The target is an HPt domain-containing protein from Rhodobium.

Target sequence: MQNELRELISRHCLTLTVELEDISLCLARLDAPNARPGPVVAEAIGLSHKIKGSSGSLGFSSISAAASLLEHYLKGINPEAAALSREEQEGIQDHLSCLNRLIHSASPQDSALYNVQI

Starting binder: QLNLDEMKREAKGITNKKLREALMMIIDNIQEFEDDFDDDDEDFDDFLDDLGDFLEELFETLFDSA

Backbone model:
Amino acid sequence: MQNELRELISRHCLTLTVELEDISLCLARLDAPNARPGPVVAEAIGLSHKIKGSSGSLGFSSISAAASLLEHYLKGINPEAAALSREEQEGIQDHLSCLNRLIHSASPQDSALYNVQI
Amino acid sequence: QLNLDEMKREAKGITNKKLREALMMIIDNIQEFEDDFDDDDEDFDDFLDDLGDFLEELFETLFDSA
């Protein structure tokens, strides 16, 4: 049982790198000349929410909190805007950079659940 | 199908504080997360299946007297 929980935690660390790439590729679509911010931001909100929930469930509270901050920042963006401001673009990149740093430094031992005795 | 409400009630009876708090955290996060996603998110099912299988096995081990 403890080994199975540790396997879930360890696999989650690998899954997080894939999910981070997914958010990064999604948000890179904002660089296209005719990009519509609303649909891209809405997709990134969903991806951020998934990271928040799964990471919180597996005991990665710092990653969950960073994903929550990104999600909330994205939710503050006007979905009807024709374009994002430079400030909004920089804010997205700052939040994404924080999440990226946490995910790439994560190890299974960082989870609050890794050493719980069953 | 997970019965999260029943698992949460059973987890409250666990005397090991760290284990009880860990399980309550997992169950609470799943309930909140599940409520926020309807069945539209195909990728969420894989996560729930794996975590759900773990919870079912753990609760069977902890509370199954057969």
């Amino acid at each position: 049982m403890q080994n199975e929980l540790r396997e879930l935690i360890s696999r989650h660390c690998l899954t997080l790198t894939v999910e981070l790439e997914d958010i990064s590729l999604c948000l890179a679509r904002l660089d296209a000349p005719n990009a519509r911010p609303g649909p891209v931001v809405a997709e990134a909100i969903g991806l951020s929410h998934k990271i928040k929930g799964s990471s919180g469930s597996l005991g990665f509270s710092s990653i969950s909190a960073a994903a929550s901050l990104l999600e909330h920042y994205l939710k503050g963006i006007n979905p009807e805007a024709a374009a994002l401001s430079r400030e909004e673009q920089e804010g997205i990149q700052d939040h994404l950079s924080c999440l990226n740093r946490l995910i790439h430094s994560a190890s299974p031992q960082d989870s609050a659940l890794y050493n719980v005795q069953i | 199908q997970l019965n999260l409400d029943e698992m949460k009630r059973e987890a409250k009876g666990i005397t090991n504080k760290k284990l009880r708090e860990a399980l309550m955290m997992i169950i609470d996060n799943i309930q909140e997360f599940e409520d926020d996603f309807d069945d539209d998110d195909e990728d969420f099912d894989d996560f729930l299946d794996d975590l759900g299988d773990f919870l079912e096995e753990l609760f069977e081990t902890l509370f199954d007297s057969a």

Every structure and binding effect described here is a computational prediction, not a measurement.

The first candidate makes two substitutions in the binder, Ile26Met in helix 2 and Thr61Lys in helix 3. Ile26 rests against target Leu113, while Thr61 only grazes target Met1. The variant shows better predicted binding and becomes the current lead. Met26 keeps the Leu113 contact and Lys61 packs against Met1, perhaps thanks to its longer reach. Either change could be responsible.

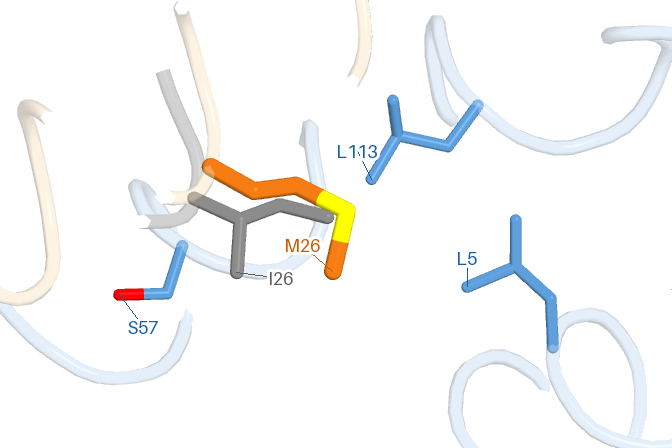
Ile26Met, with the old side chain in gray, the new one in orange and target Leu5, Ser57 and Leu113 in blue. Only one of the repeated predictions is pictured each time, with dashes for its possible hydrogen bonds; the text counts only contacts that most of the models share.

Next comes Phe33Leu alone, replacing a helix 2 ring that lies against target His49, Lys50 and Gly53. Our model suggests that it enhances recognition of the target, and it is carried forward. Leu33 keeps His49 and Gly53, while binder Glu32 gains packing on target His49 and a salt bridge to target Lys52. Binder Met26 shifts from target Leu113 to Ser57. The smaller side chain may let the helix settle more favorably.

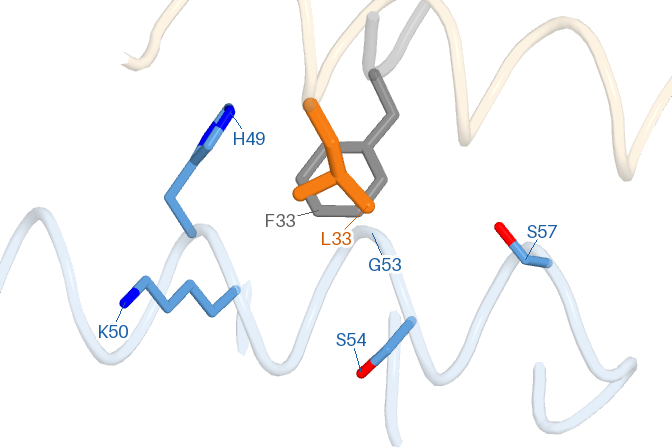
Phe33Leu beside target His49, Lys50, Gly53 and Ser54.

Lys17Glu, Phe37Ser, Phe44Val and Glu57Lys arrive together. Lys17 has no lasting target contact, both phenylalanines touch target Lys50, and Glu57, in helix 3, lies on target Met1 near the like-charged Glu4. The computed effect on binding, judged against the current lead, is an improvement, and all four are kept. Lys57 forms a salt bridge with Glu4, Val44 still meets Lys50, Ser37 brushes target His49 and Glu17 stays clear. Turning repulsion into attraction is a plausible reason, though it is not tested alone.

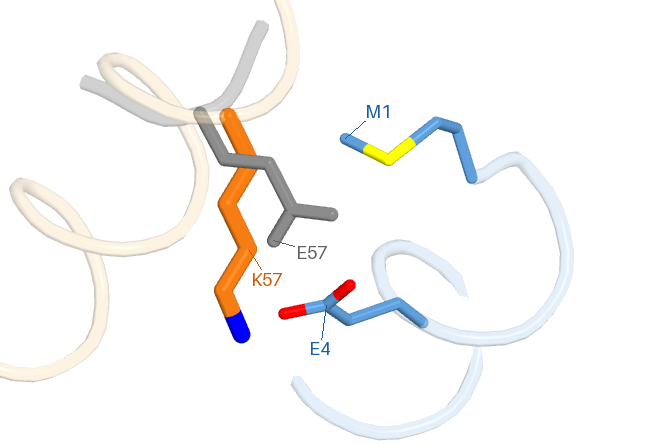
Glu57Lys with target Met1 and Glu4.

Phe47Tyr and Lys61Arg both alter helix 3, where Phe47 sits on target Ser54, Ser57 and Leu58, and Lys61 on target Met1. Carrying them, the binder is expected to attach much less firmly, so the lead stands. Tyr47 hydrogen-bonds to the Ser54 backbone but leaves Ser57, and Arg61 keeps Met1. The site may accommodate a hydroxyl poorly, although the arginine could also contribute.

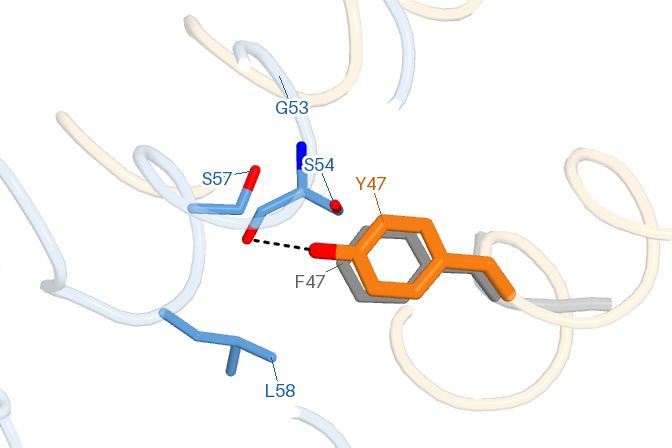
Phe47Tyr among target Gly53, Ser54, Ser57 and Leu58.

The next candidate pairs Met25Tyr with Asp50Phe. Met25, in helix 2, touches target Leu113, and Asp50, in helix 3, forms a salt bridge with target Arg11. This variant shows far poorer predicted binding and is dropped. The complex cannot be modelled with confidence, so the new contacts are unknown. Losing the charge pair or adding bulky rings could explain it.

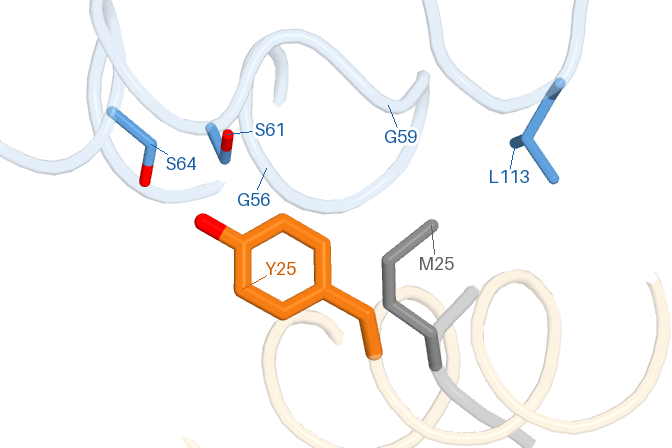
Met25Tyr with target Gly56, Gly59 and Leu113.

Ile30Leu and Asp36Gly change helix 2, where Ile30 skims target Ser57 and Asp36 leans on target His49. The model suggests that the pair enhances recognition, making this the current lead. Leu30 packs against Ser57, and although Gly36 hardly meets His49, binder Glu32 and Leu33 gain backbone hydrogen bonds to that histidine. Removing a side chain may let it approach the main chain.

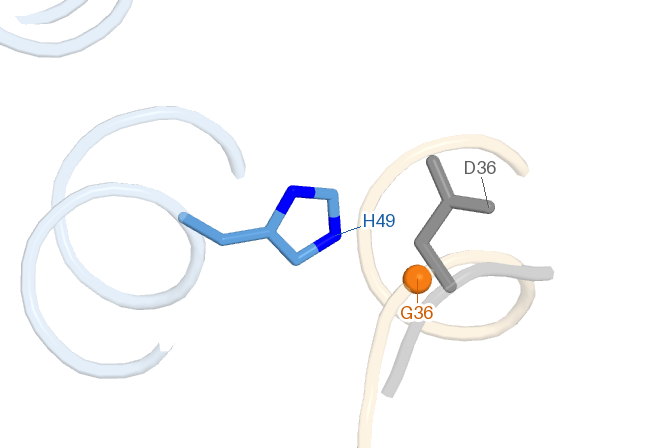
Asp36Gly next to target His49.

Leu19Ile, Phe47Ile, Leu51Val and Phe54Met follow. Leu19 brushes target Val116 and Gln117, Phe47 covers target Ser54 and Leu58, Leu51 also meets that leucine, and Phe54 spans target Met1, Glu4, Leu5, Leu8 and Ile118. The predicted effect on binding is a reduction, and none is kept. Ile19 reaches Ile118 and Val51 retains its partner, but Ile47 loses Leu58 and Met54 loses Met1 and Ile118. Smaller side chains probably cover this hydrophobic surface less fully.

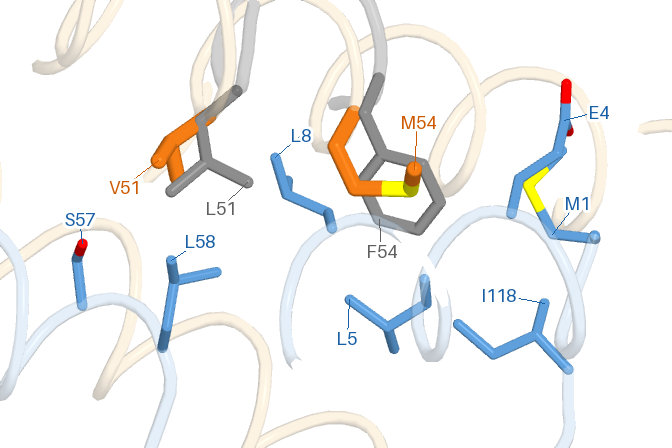
Phe54Met and Leu51Val with target Met1, Leu5, Leu8, Leu58 and Ile118.

Ser37Thr is combined with Leu51Val. Ser37, in the binder's loop, grazes target His49, and Leu51 packs against target Leu58. The binder is expected to attach with about equal firmness, and the lead is unchanged. Thr37 remains marginal and Val51 draws back from the leucine. This tolerance suggests that valine was not the main cost in the previous candidate.

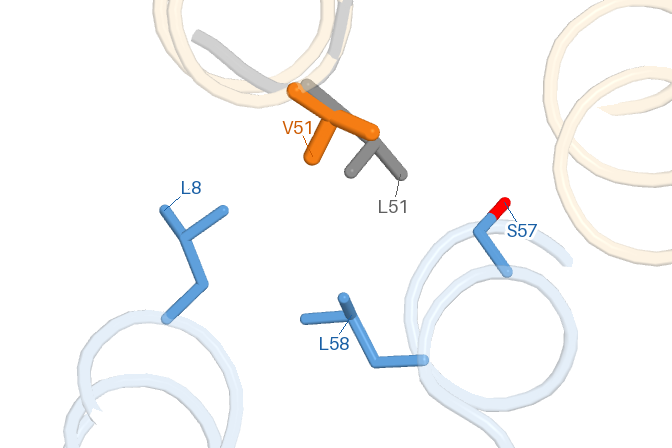
Leu51Val near target Leu8, Ser57 and Leu58.

Leu51Met and Gly52Lys are neighbors in helix 3. Leu51 contacts target Leu58, while Gly52 has no stable partner. The variant shows better predicted binding and takes over as the current lead. Met51 keeps that contact, and the new lysine does not engage the target. The contacts do not explain the gain, though methionine may fit more comfortably, or replacing glycine may steady the helix.

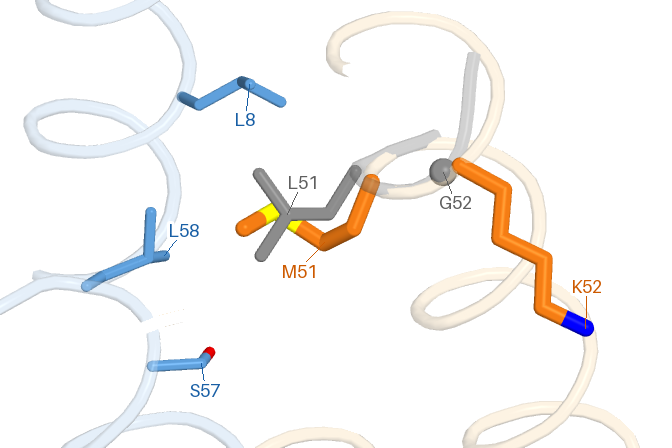
Leu51Met and Gly52Lys with target Leu8, Ser57 and Leu58.

Leu33Asn comes with Asp50Ile. Leu33 packs against target His49, Lys50 and Gly53, with a backbone hydrogen bond to His49, and Asp50 pairs with target Arg11. Our model suggests that these substitutions strongly hinder recognition, and they are discarded. Asn33 keeps the hydrogen bond but packs only against Gly53, while Ile50 just grazes target Leu8. Both the lost hydrophobic packing and the lost salt bridge are likely costs.

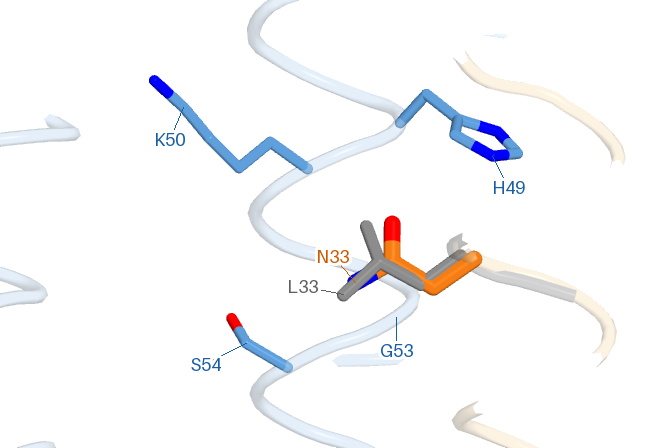
Leu33Asn beside target His49, Lys50, Gly53 and Ser54.

Asn16Asp alters a loop residue away from the target, and Leu58Val a helix 3 residue touching target Met1 and Ile118. The computed effect is roughly neutral, so the lead stays. Asp16 makes no contact and Val58 keeps only Ile118. Binder Lys61 gains a hydrogen bond to the Ile118 backbone, possibly offsetting the lost packing.

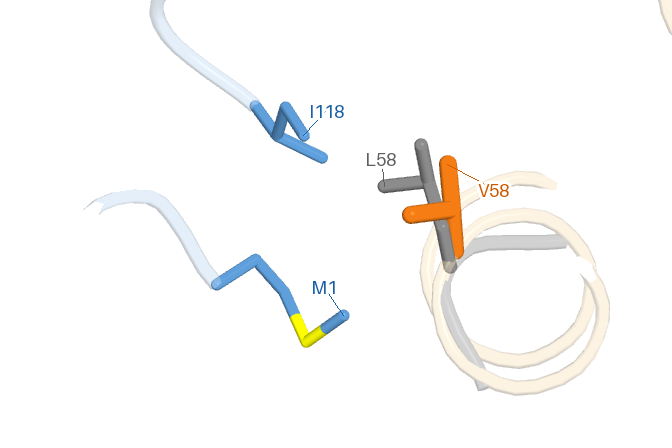
Leu58Val with target Met1 and Ile118.

Another candidate carries Leu33Ile, Gly36Asp, Val44Arg and Phe47Glu. Leu33 and Gly36 make backbone hydrogen bonds to target His49, Leu33 and Val44 touch target Lys50, and Phe47 covers target Ser54 and Leu58. This binder is predicted to attach far less firmly and is set aside. Both hydrogen bonds disappear, and Arg44 finds no partner. Glu47 turns toward target His12, Thr15 and Lys50, near the like-charged Glu19. Its new hydrogen bond and salt bridge apparently cannot offset the combined losses.

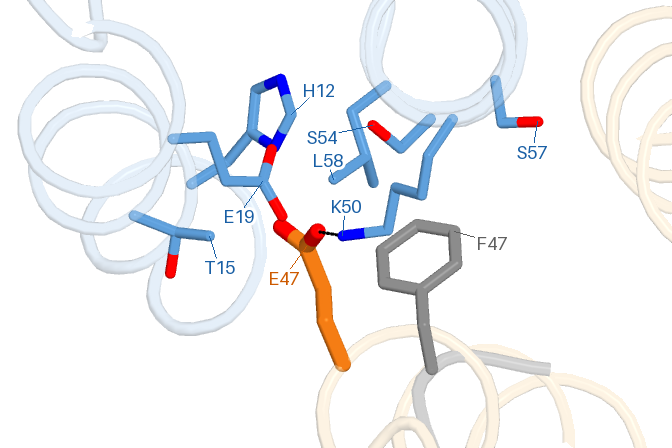
Phe47Glu with target His12, Thr15, Glu19, Lys50, Ser54 and Leu58.

Ala22Val, Gly36His, Asp41Glu and Phe47Gln are tried together. On the target, Ala22 touches Val116, Gly36 bonds to His49, Asp41 pairs with Lys50, and Phe47 rests on Ser54 and Leu58. The variant shows much poorer predicted binding, leaving the lead in place. Val22 moves to target Leu113, His36 trades the backbone bond for packing, and Glu41 loses the salt bridge. Gln47 hydrogen-bonds to target His12 and Lys50. Abandoning the ring's site probably matters, but no substitution can be singled out.

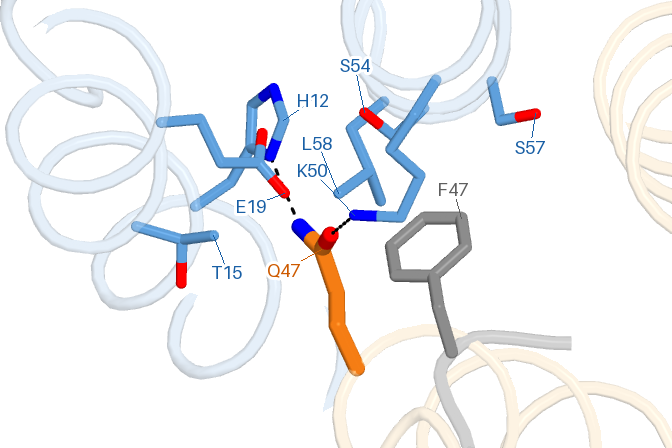
Phe47Gln with target His12, Lys50, Ser54 and Leu58.

Arg9Glu, Ala22Gly, Asp43Glu and Asp53Arg span all three helices. Arg9 and Asp53 have no persistent target contacts, Ala22 meets target Val116, and Asp43 pairs with target Lys50. The model suggests that they hardly affect recognition, and they are not adopted. Glu43 preserves the salt bridge, Gly22 brushes target Leu113, and the other two stay clear. Binder Leu19 takes up Val116, which may compensate for the missing methyl group.

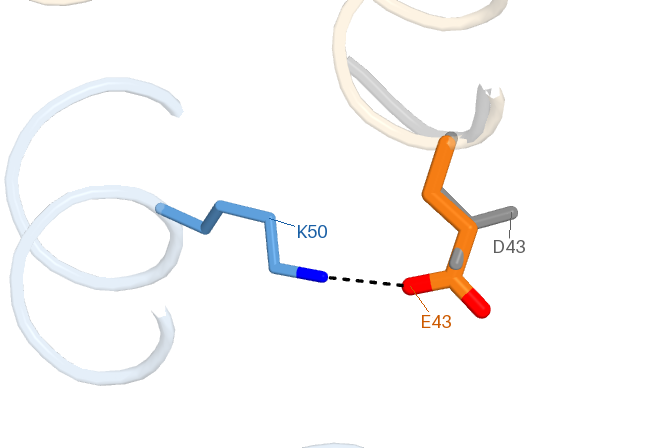
Asp43Glu beside target Lys50.

Leu58Val now appears alone, shortening the side chain that meets target Met1 and Ile118. Its predicted effect on binding is essentially neutral, and the lead keeps leucine. Val58 again loses Met1, while binder Leu19 and Lys61 gain contacts with Ile118. The surroundings seem able to adjust to either residue.

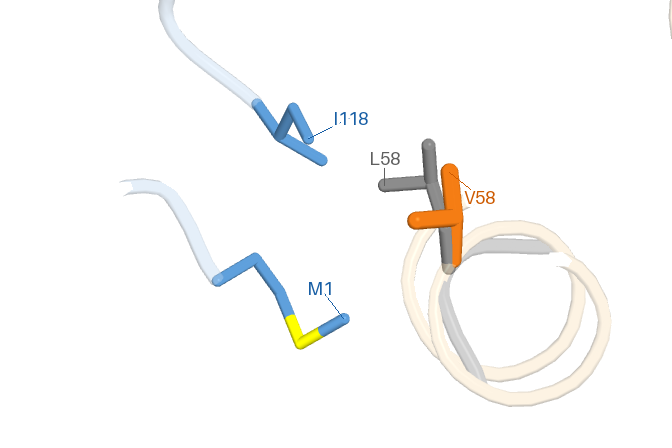
Leu58Val between target Met1 and Ile118.

Glu32Gly joins Leu58Val. Glu32 makes a salt bridge with target Lys52 and a backbone hydrogen bond to target His49, and Leu58 touches target Met1 and Ile118. The binder is expected to hold about as firmly as the lead, which is retained. Gly32 keeps the backbone bond and Val58 keeps both partners. The lost salt bridge therefore appears dispensable.

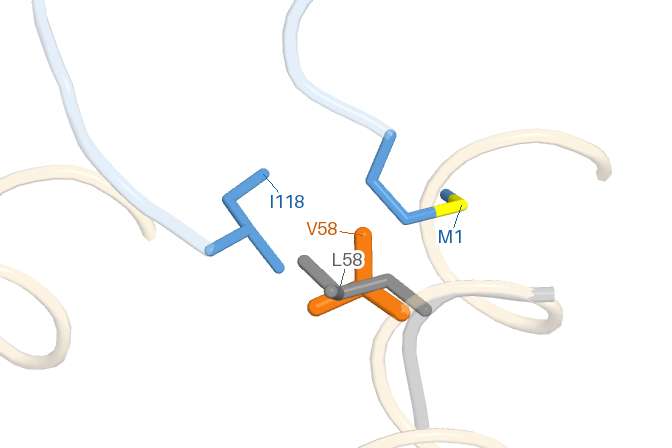
Leu58Val with target Met1 and Ile118.

Met26Tyr replaces the helix 2 side chain lying against target Ser57. The variant shows far poorer predicted binding and is not kept. Tyr26 touches target Gly56, Ser57, Gly59 and Leu113, but binder Ala22, Met25 and Gly36 lose their holds on target Val116, Leu113 and His49, respectively. The rigid ring probably displaces the helix, gaining local contact at its neighbors' expense.

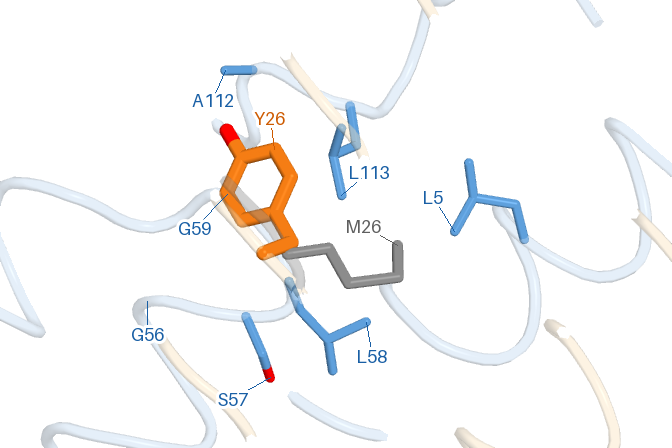
Met26Tyr among target Gly56, Ser57, Gly59 and Leu113.

The best design overall is the lead completed by Leu51Met and Gly52Lys. It is predicted to bind far better than the starting binder, with a confidently modelled interface.

Final binder: QLNLDEMKREAKGITNEKLREALMMMIDNLQELEDGSDDDDEDVDDFLDDMKDFLEKLFEKLFDSA

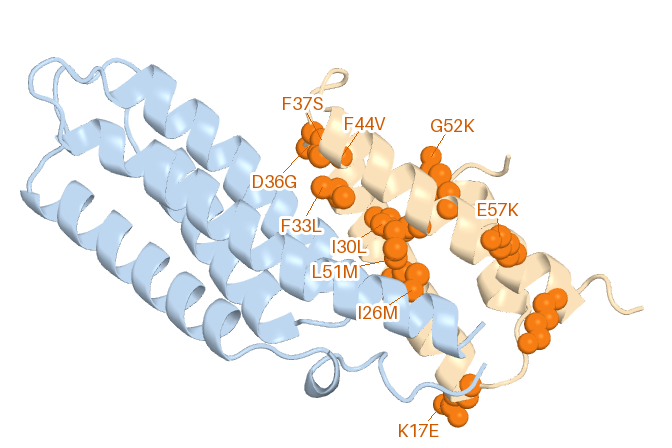
The final complex, with the target in pale blue, the binder in pale orange and side chains that differ from the start as orange spheres.

Against this target, the predictions favor a helix 2 that lies close to the target's stretch from His49 to Ser57. In the binder, that means leucine at 30 and 33, glycine at 36, and backbone hydrogen bonds to target His49. Binder Asn29 bonds to the backbone of target Gly56, Met25 covers target Leu113, and position 26 suits flexible methionine far better than tyrosine.

On helix 3, the predictions favor Phe47 and Met51 over target Leu58, and Phe54 on the hydrophobic patch around target Met1, Leu5, Leu8 and Ile118. Complementary charges surround this core: binder Asp41 and an acidic residue at 43 face target Lys50, Asp50 faces target Arg11, and Lys57 faces target Glu4. Binder position 58 accepts leucine or valine, and the Glu32 side chain seems optional.

The changes to avoid are a bulky ring at 26 and, less certainly, polar residues at 33 or 47, a smaller residue at 54 and hydrophobic replacements for Asp50. Every candidate altering Phe47 or Asp50 is predicted to bind worse, although each also carries other substitutions.